Variants of a nanobody against a bacterial immunity protein

The target was immunity protein 10 of a polymorphic toxin system from Nesterenkonia; the sequence used may be one domain of it. Immunity proteins of this kind protect bacteria from toxins made by their own kin. The site posed a mixed chemical problem. A β-strand offered backbone groups for hydrogen bonding alongside charged side chains of both signs, while a nearby loop near the chain start was largely nonpolar but also carried an arginine. A binder therefore had to match charge, fill small greasy patches and come close to a strand, all at once. Both the complexes and the binding outcomes described here were computed from models; nothing was measured.

Target, immunity protein 10: MEALFSRHYVEWGDYEEVDDEVSRFFVVMGNFDCHGLQYRVEETQDEVAVAVITGTREGVNECTEEAVLGAIDVELENPVGVRDVVDLSQRL

Starting nanobody, the first parent sequence: QVQLVESGGGLAKPGGSLRLSCVATGTISRFNDMGWYRQAPGKDRELVAEILYDGGANYADSVKGRFTISRDDAKNAVYLQMSDLKSEDTAVYYCNIWKNGSGDSNTLGHSYWGQGTRVTVSS

Predicted structure:
Amino acid sequence: MEALFSRHYVEWGDYEEVDDEVSRFFVVMGNFDCHGLQYRVEETQDEVAVAVITGTREGVNECTEEAVLGAIDVELENPVGVRDVVDLSQRL
Amino acid sequence: QVQLVESGGGLAKPGGSLRLSCVATGTISRFNDMGWYRQAPGKDRELVAEILYDGGANYADSVKGRFTISRDDAKNAVYLQMSDLKSEDTAVYYCNIWKNGSGDSNTLGHSYWGQGTRVTVSS
Repeated sequence: MEALFSRHYVEWGDYEEVDDEVSRFFVVMGNFDCHGLQYRVEETQDEVAVAVITGTREGVNECTEEAVLGAIDVELENPVGVRDVVDLSQRL
Repeated sequence: QVQLVESGGGLAKPGGSLRLSCVATGTISRFNDMGWYRQAPGKDRELVAEILYDGGANYADSVKGRFTISRDDAKNAVYLQMSDLKSEDTAVYYCNIWKNGSGDSNTLGHSYWGQGTRVTVSS
């Protein structure tokens, strides 16, 4: 895992199930040379709660103000199934 | 597997102090974020303080200037120094560790929670 700095939550707009164990969450973020993504996840019987985190990569001194569509694959213990998918950052 | 053990809770008078400790057993990464949450009866769990793997700390507005979070990675420990306690601080306090995920293979995100330690502040 790569260290990220100046980390903060970014609201994800949509997600898709890639397979039974992985769902992909989409965010607007800064350019990939400068910025990366991390996630936090909690699963209950009723919900899959995901928070997406963005931050600046180590050793990057200057970044353009470019916005891009990024994605992060979130590994789950169980398939999403009938559970609600919610933004965990609203609870943190 | 990671297990968290909280200690240091108890009864305090308004204006008093307590120091909560949380020690993790098992292996934790240097990329974990650590925190303290609390839950009062009939209310949702709320963040009290967190300390990020880069050393940054965030506090709930209600505790800023009164509580201080710190971590000792050599001991796998996180601490919450609580000062100037108020009745509103009465709650069960939970230690947590976020193992953040990155989307790379073999980097599974996970949360670990302790069983909680009760803090009661009463006149």

Residues were numbered sequentially along each chain as shown, not by an antibody scheme. In the starting model, the binder's three variable loops (CDR1, CDR2 and CDR3) all touched the target, with a few framework residues at the edges.

1. Introduce p.Tyr53His into the parent sequence and what you get is a predicted decline in binding. Tyr53, in CDR2, lay against the target's Ala3 and Arg7, and its side chain hydrogen-bonded to the backbone of Leu4 and to Gln38. With His53 the model did not settle on a reliable placement, so no new contacts could be read. Histidine is aromatic too, but it is smaller and lacks tyrosine's hydroxyl, which may be why it was a poor substitute. The parent kept Tyr53.

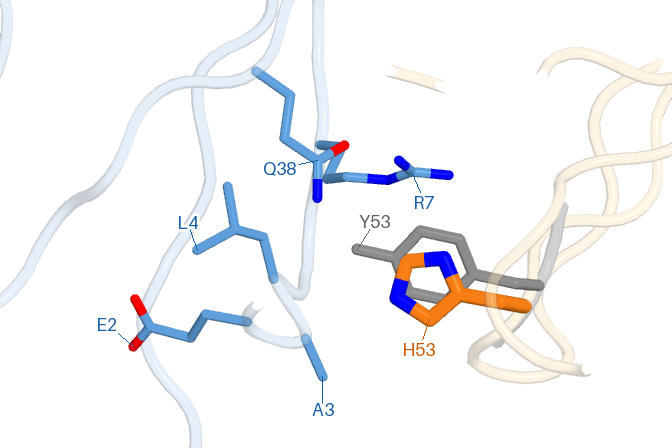
Close-up of p.Tyr53His, with the old side chain in gray, the new one in orange and target residues Glu2, Ala3, Leu4, Arg7 and Gln38 in blue. The close-ups each come from a single predicted structure, whose polar contacts are dashed; the text follows the consensus of the predictions, so the two can differ.

2. Predicted affinity annotation (p.Phe31Met): improvement over the parent sequence. Residue 31, in CDR1, touched the target's Met1 and Ala3 both before and after the mutation. The new contacts appeared elsewhere: the binder's Asn100 now reached Met1 and hydrogen-bonded to Gln38. Methionine keeps the nonpolar character of phenylalanine in a more flexible side chain, which perhaps suited this small greasy patch. Met31 was carried forward.

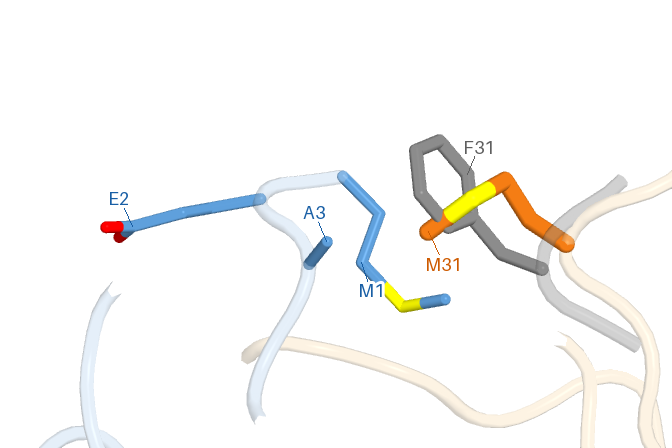
Close-up of p.Phe31Met with target residues Met1, Glu2 and Ala3.

3. p.Asn100Ile: predicted binding deteriorated sharply versus the parent sequence. Asn100, in CDR3, had rested against the target's Met1 and hydrogen-bonded to Gln38 and Arg40. No trustworthy position emerged for the variant. Isoleucine cannot make side-chain hydrogen bonds, but whether that loss accounts for so large a fall is not clear from the contacts. Asn100 stayed in the parent.

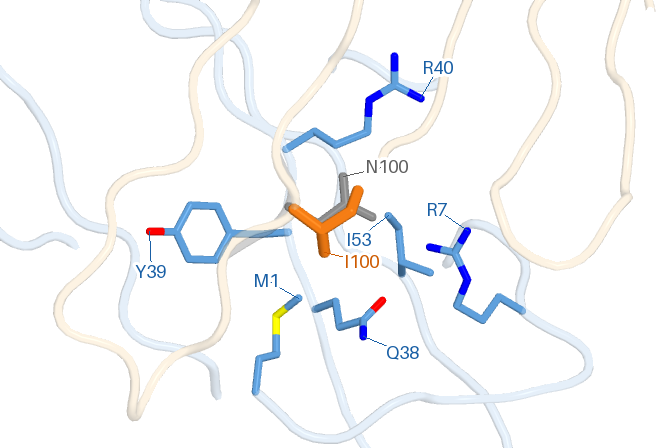
Close-up of p.Asn100Ile with target residues Met1, Arg7, Gln38, Tyr39, Arg40 and Ile53.

4. In the modeled complex, p.Thr107Gln rendered the binder no more or less sticky toward the target. Thr107, in CDR3, had sat against the target's Met1; Gln107 left that contact and only grazed Tyr39. The near-equal result suggests that the threonine's contact contributed little. The mutation was not kept.

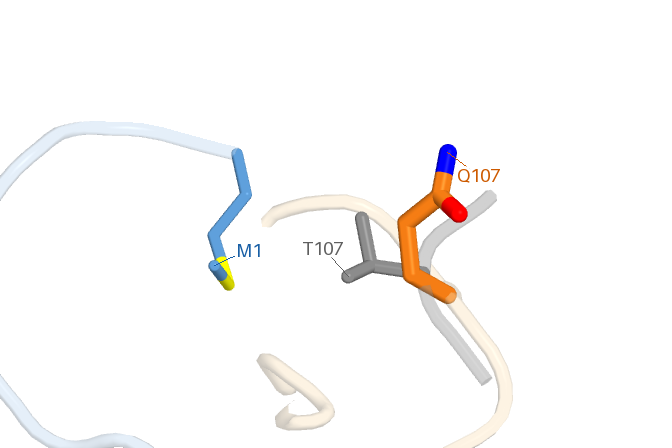
Close-up of p.Thr107Gln with target residue Met1.

5. If the binder is given p.Leu108Pro, it will likely bind the target better. Both the old leucine and the new proline, in CDR3, lay against the target's Glu75, so the direct contact hardly changed. Elsewhere, the binder's Asn100 gained a contact with Gln38. Proline restricts the backbone, and a less mobile loop is one possible source of the gain. Pro108 entered the parent sequence.

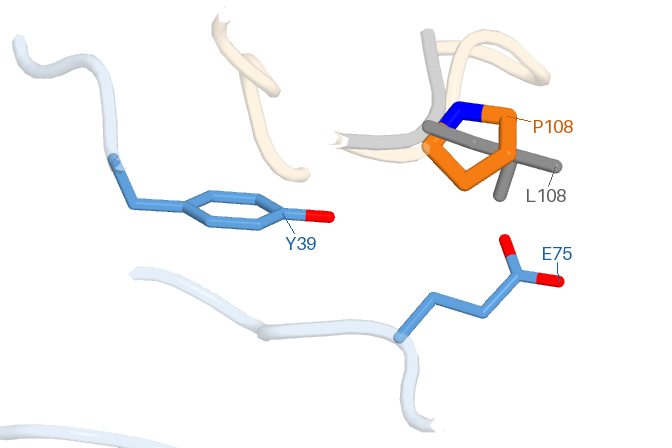
Close-up of p.Leu108Pro with target residues Tyr39 and Glu75.

6. Introduce p.Gly103Arg and what you get is no predicted shift in binding. Gly103, in CDR3, had made only slight contact with the target's Tyr39, Ile72 and Asp73. Arg103 touched far more: it lay against Phe32, Leu37 and Ile72, paired backbone to backbone with Leu37, and hydrogen-bonded through its side chain to the backbone of Ala71. The binder's Asp104 also formed a salt bridge with the target's Arg57, but came close to the like-charged Glu2, and the binder's Ser111 lost its hydrogen bond to Glu42. The gains and costs may have cancelled. Gly103 remained.

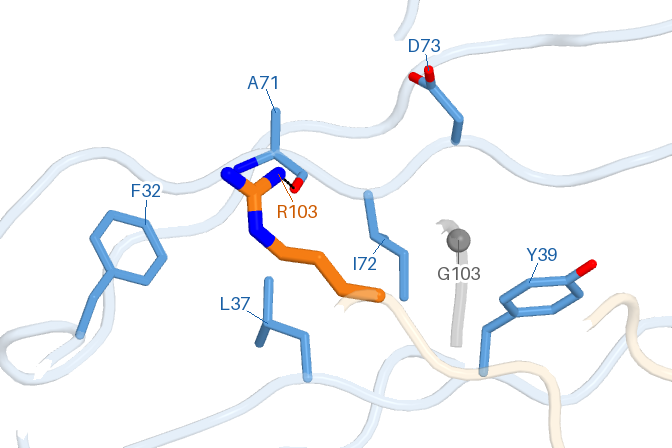
Close-up of p.Gly103Arg with target residues Phe32, Leu37, Tyr39, Ala71, Ile72 and Asp73.

7. Predicted affinity annotation (p.Asn100Ile, now alongside Pro108): improvement over the parent sequence. This was the mutation of variant 3, tried again in a parent that differed only by proline in place of leucine at position 108. Ile100 kept its contacts with the target's Met1 and Gln38 but gave up the hydrogen bonds to Gln38 and Arg40. The binder's Tyr53 gained contact with Gln38, and its His110 a hydrogen bond to Glu77; Asp54 lost its contact with Phe5, and Ser111 its hydrogen bond to Glu42. The reversal suggests that the effect of isoleucine depends on the surrounding loop. Ile100 was carried forward.

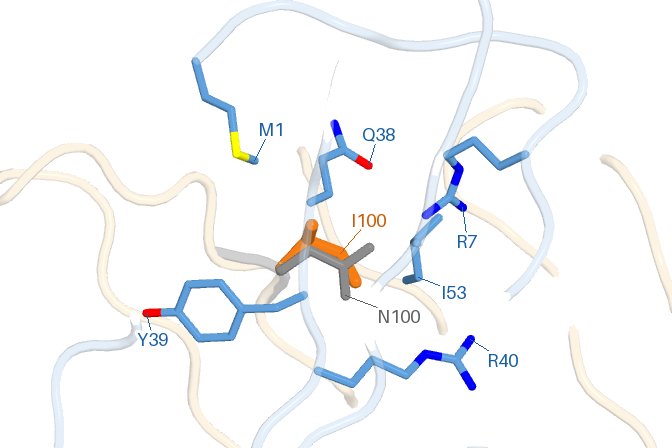
Close-up of p.Asn100Ile with target residues Met1, Arg7, Gln38, Tyr39, Arg40 and Ile53.

8. p.Leu52Asp + p.Ser102Leu + p.Pro108Tyr: predicted binding deteriorated sharply versus the parent sequence. Leu52, in CDR2, had lightly touched the target's Arg7 and Arg40. In CDR3, Ser102 had rested against Met1 and Pro108 against Glu75. The model gave no dependable arrangement for the triple variant. An acid near two arginines looks favorable on charge alone, yet it did not rescue this combination, and the share of each mutation is unknown. None was kept.

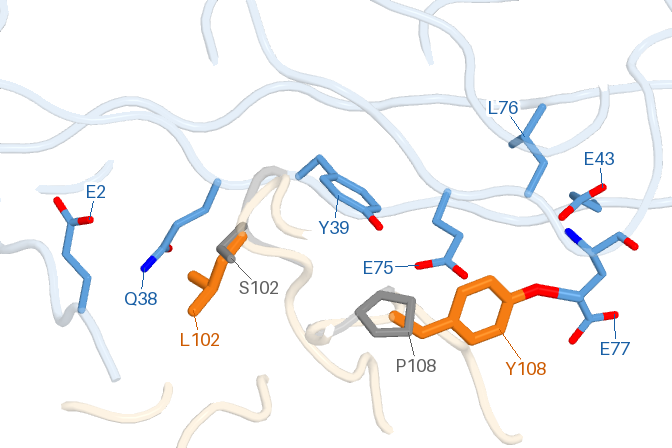
Close-up of p.Ser102Leu and p.Pro108Tyr with target residues Glu2, Gln38, Tyr39, Glu43, Glu75, Leu76 and Glu77.

9. In the modeled complex, p.Asp33Gly rendered the binder far less sticky toward the target. Asp33, in CDR1, had formed salt bridges with the target's Arg7 and Arg40 and also lay against Arg40. The glycine variant had no confidently predicted placement. Glycine has no charged side chain, so the likeliest cost was the loss of a negative partner for two arginines. Asp33 was retained.

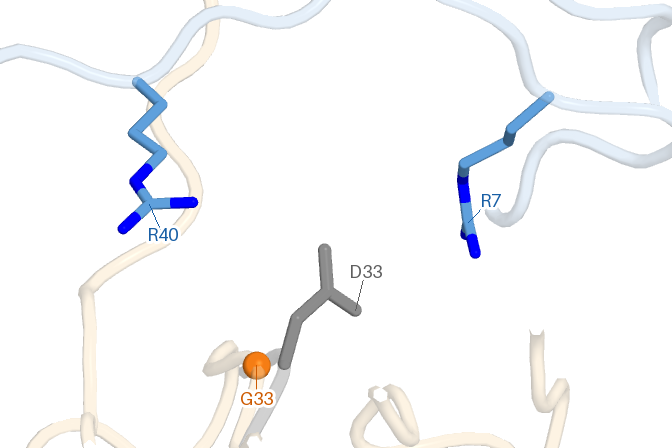
Close-up of p.Asp33Gly with target residues Arg7 and Arg40.

10. If the binder is given p.Tyr53Phe + p.Gly101Arg + p.Gly109Ser, it will likely bind the target much worse. Tyr53 had lain against Ala3, Arg7 and Gln38 of the target while hydrogen-bonding to Gln38 and the backbone of Leu4. In CDR3, Gly101 had paired backbone to backbone with Tyr39, and the backbone of Gly109 had also hydrogen-bonded to Tyr39. How the variant would sit was left uncertain. Phenylalanine lacks the hydroxyl, and both glycines gained side chains; any of these could have hurt, and the result does not separate them. The parent was unchanged.

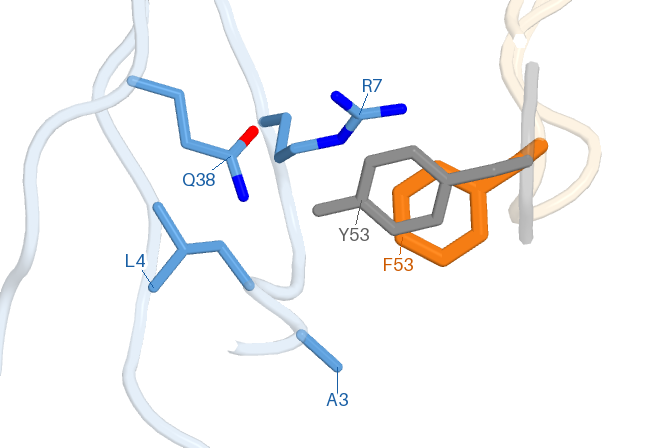
Close-up of p.Tyr53Phe with target residues Ala3, Leu4, Arg7 and Gln38.

11. Introduce p.Tyr53Trp and what you get is a large predicted decline in binding. The tyrosine's contacts were those of the previous variant's parent: Ala3, Arg7 and Gln38 alongside it, with hydrogen bonds to Gln38 and the Leu4 backbone. For Trp53 the model reached no clear answer about position. Tryptophan is aromatic but bulkier and has no hydroxyl, so aromaticity alone was probably not enough here. Tyr53 stayed.

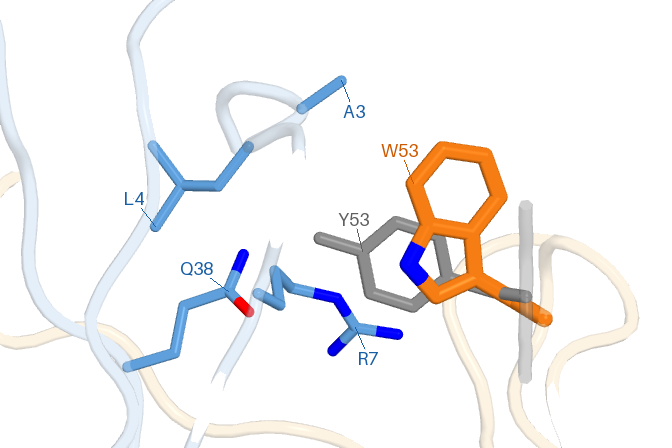
Close-up of p.Tyr53Trp with target residues Ala3, Leu4, Arg7 and Gln38.

12. Predicted affinity annotation (p.His110Ile): large decline from the parent sequence. His110, in CDR3, had hydrogen-bonded to the target's Glu77. The isoleucine variant could not be placed with confidence. Isoleucine's side chain is nonpolar and offers nothing to an acid, which plausibly explains at least part of the loss. His110 was kept.

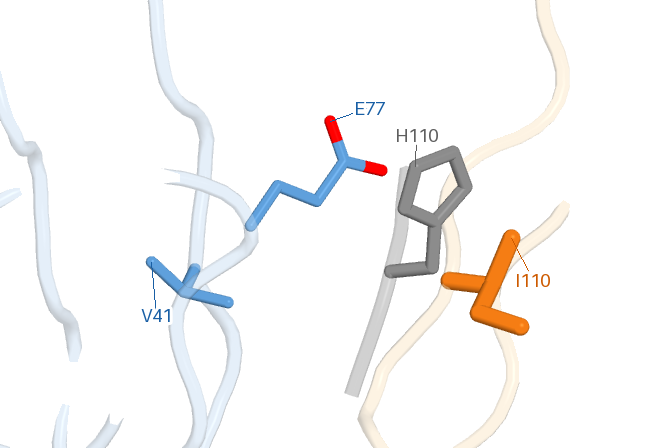
Close-up of p.His110Ile with target residues Val41 and Glu77.

13. p.Asp33Tyr + p.Gly101Ala + p.Gly109Asp: predicted binding deteriorated sharply versus the parent sequence. Asp33 had held its salt bridges to the target's Arg7 and Arg40, while Gly101 and Gly109 had made their backbone hydrogen bonds to Tyr39. Again the modeled complex was too uncertain to read contacts from. Tyrosine removed the negative charge facing the arginines, a probable cost, but the two glycine replacements may have contributed as well. All three mutations were dropped.

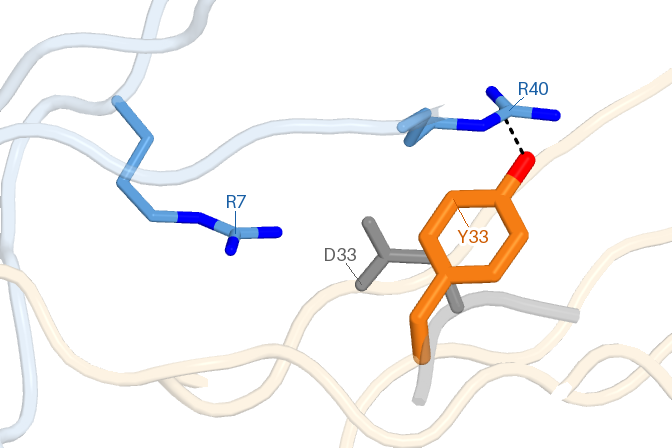
Close-up of p.Asp33Tyr with target residues Arg7 and Arg40.

14. In the modeled complex, p.Met31Tyr + p.Ala57Thr + p.His110Arg rendered the binder stickier toward the target. Met31 had touched Met1 and Ala3; Tyr31 touched both and Glu2 as well, and its side chain hydrogen-bonded to the backbone of Met1. In CDR2, residue 57 had no steady contact with the target before or after. Arg110 replaced histidine's hydrogen bond to Glu77 with a salt bridge and lay against the same residue. Opposite charges at position 110 and added polar contact at 31 may both have helped, but the mutations were not tested apart. All three were carried forward.

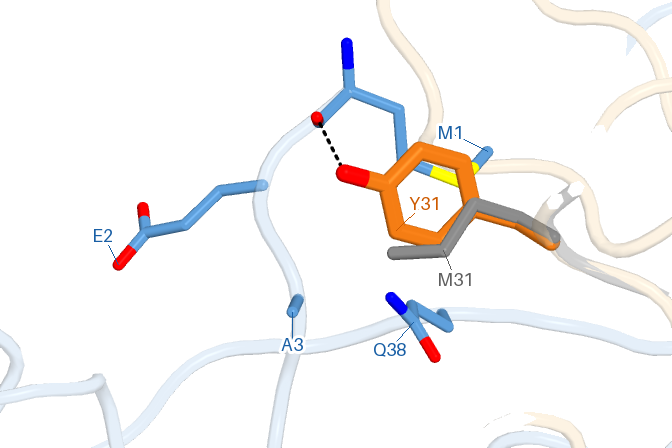
Close-up of p.Met31Tyr with target residues Met1, Glu2, Ala3 and Gln38.

15. If the binder is given p.Gly101Phe, it will likely bind the target much worse. Gly101 had paired backbone to backbone with the target's Tyr39. No firm placement was found for the phenylalanine variant. A large side chain probably does not fit where the two backbones come so close. Gly101 remained in the parent.

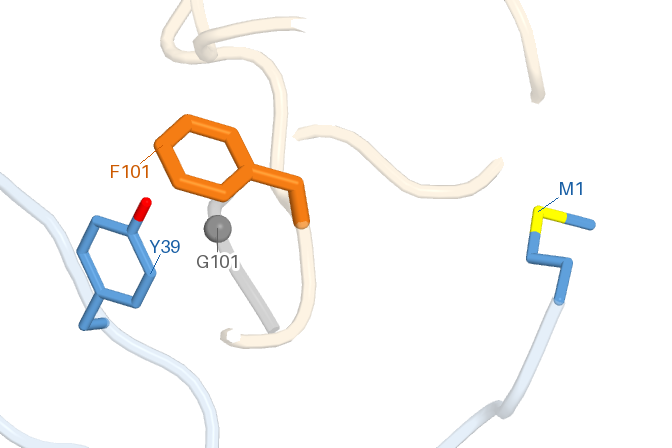
Close-up of p.Gly101Phe with target residues Met1 and Tyr39.

16. Introduce p.Gly109Tyr and what you get is a large predicted decline in binding. The backbone of Gly109 had hydrogen-bonded to the target's Tyr39, and with tyrosine there the model offered no pose to rely on. As at position 101, added bulk beside a backbone contact is the likely problem. Gly109 was kept.

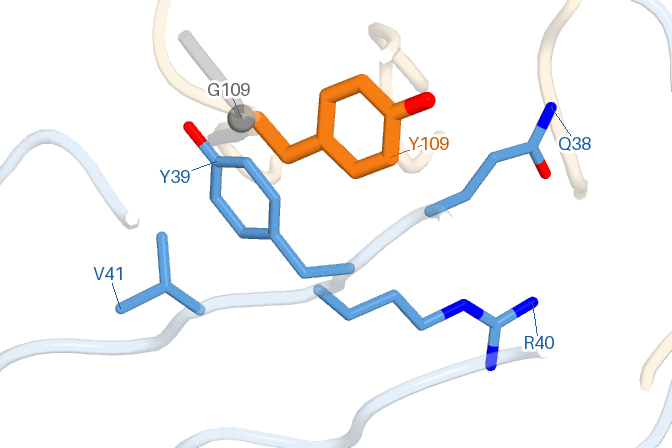
Close-up of p.Gly109Tyr with target residues Gln38, Tyr39, Arg40 and Val41.

The best design overall was therefore the parent sequence produced by variant 14, predicted to bind far better than the starting nanobody. It differed from the start by p.Phe31Tyr + p.Ala57Thr + p.Asn100Ile + p.Leu108Pro + p.His110Arg.

Final nanobody: QVQLVESGGGLAKPGGSLRLSCVATGTISRYNDMGWYRQAPGKDRELVAEILYDGGTNYADSVKGRFTISRDDAKNAVYLQMSDLKSEDTAVYYCNIWKIGSGDSNTPGRSYWGQGTRVTVSS

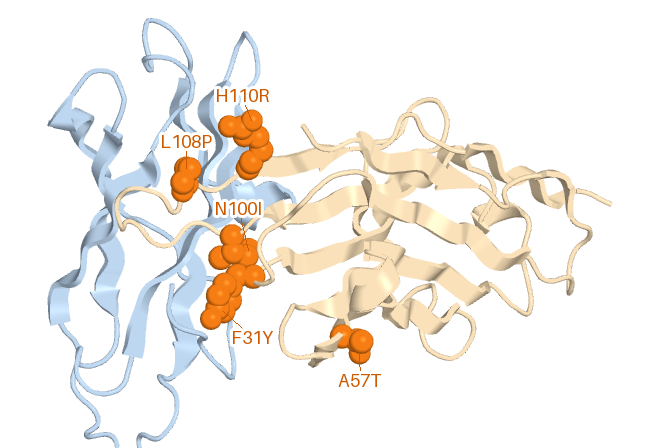
The whole final complex, with the target in pale blue, the binder in pale orange and the side chains that differ from the start shown as orange spheres.

What this target wants from a binder, as far as the predictions show, is charge matched at a few points and close backbone contact between them. They favor an acid at position 33, facing the target's Arg7 and Arg40; glycine alone, and tyrosine within a combination, both fared much worse. They favor tyrosine at 53, where histidine and tryptophan each failed alone and phenylalanine failed in company. An aromatic ring without the hydroxyl appears to be a poor replacement.

Glycine is favored at 101 and 109, beside Tyr39. Phenylalanine at 101 and tyrosine at 109 each brought a large predicted loss; smaller or charged replacements were tried only in combinations, so their own effects remain open. At 110, facing Glu77, a polar or positive side chain is favored over a greasy one: isoleucine fared badly, while arginine appeared in an improved variant whose mutations were not separated.

Position 31 accepts more than one side chain against Met1 and Ala3. Methionine improved on phenylalanine by itself, and tyrosine came with a further gain, though not in isolation. Proline at 108 was favored over leucine, and isoleucine at 100 was favored only once that proline was present, so CDR3 mutations are best judged in their current loop. Positions 103 and 107 were predicted to tolerate the single changes tried, and the many new contacts of Arg103 brought no net gain. Glu50, which forms a salt bridge with Arg40, and Trp98, which lies against Arg40, Glu42 and Leu88, belong to the final interface but were never varied, so their importance is untested.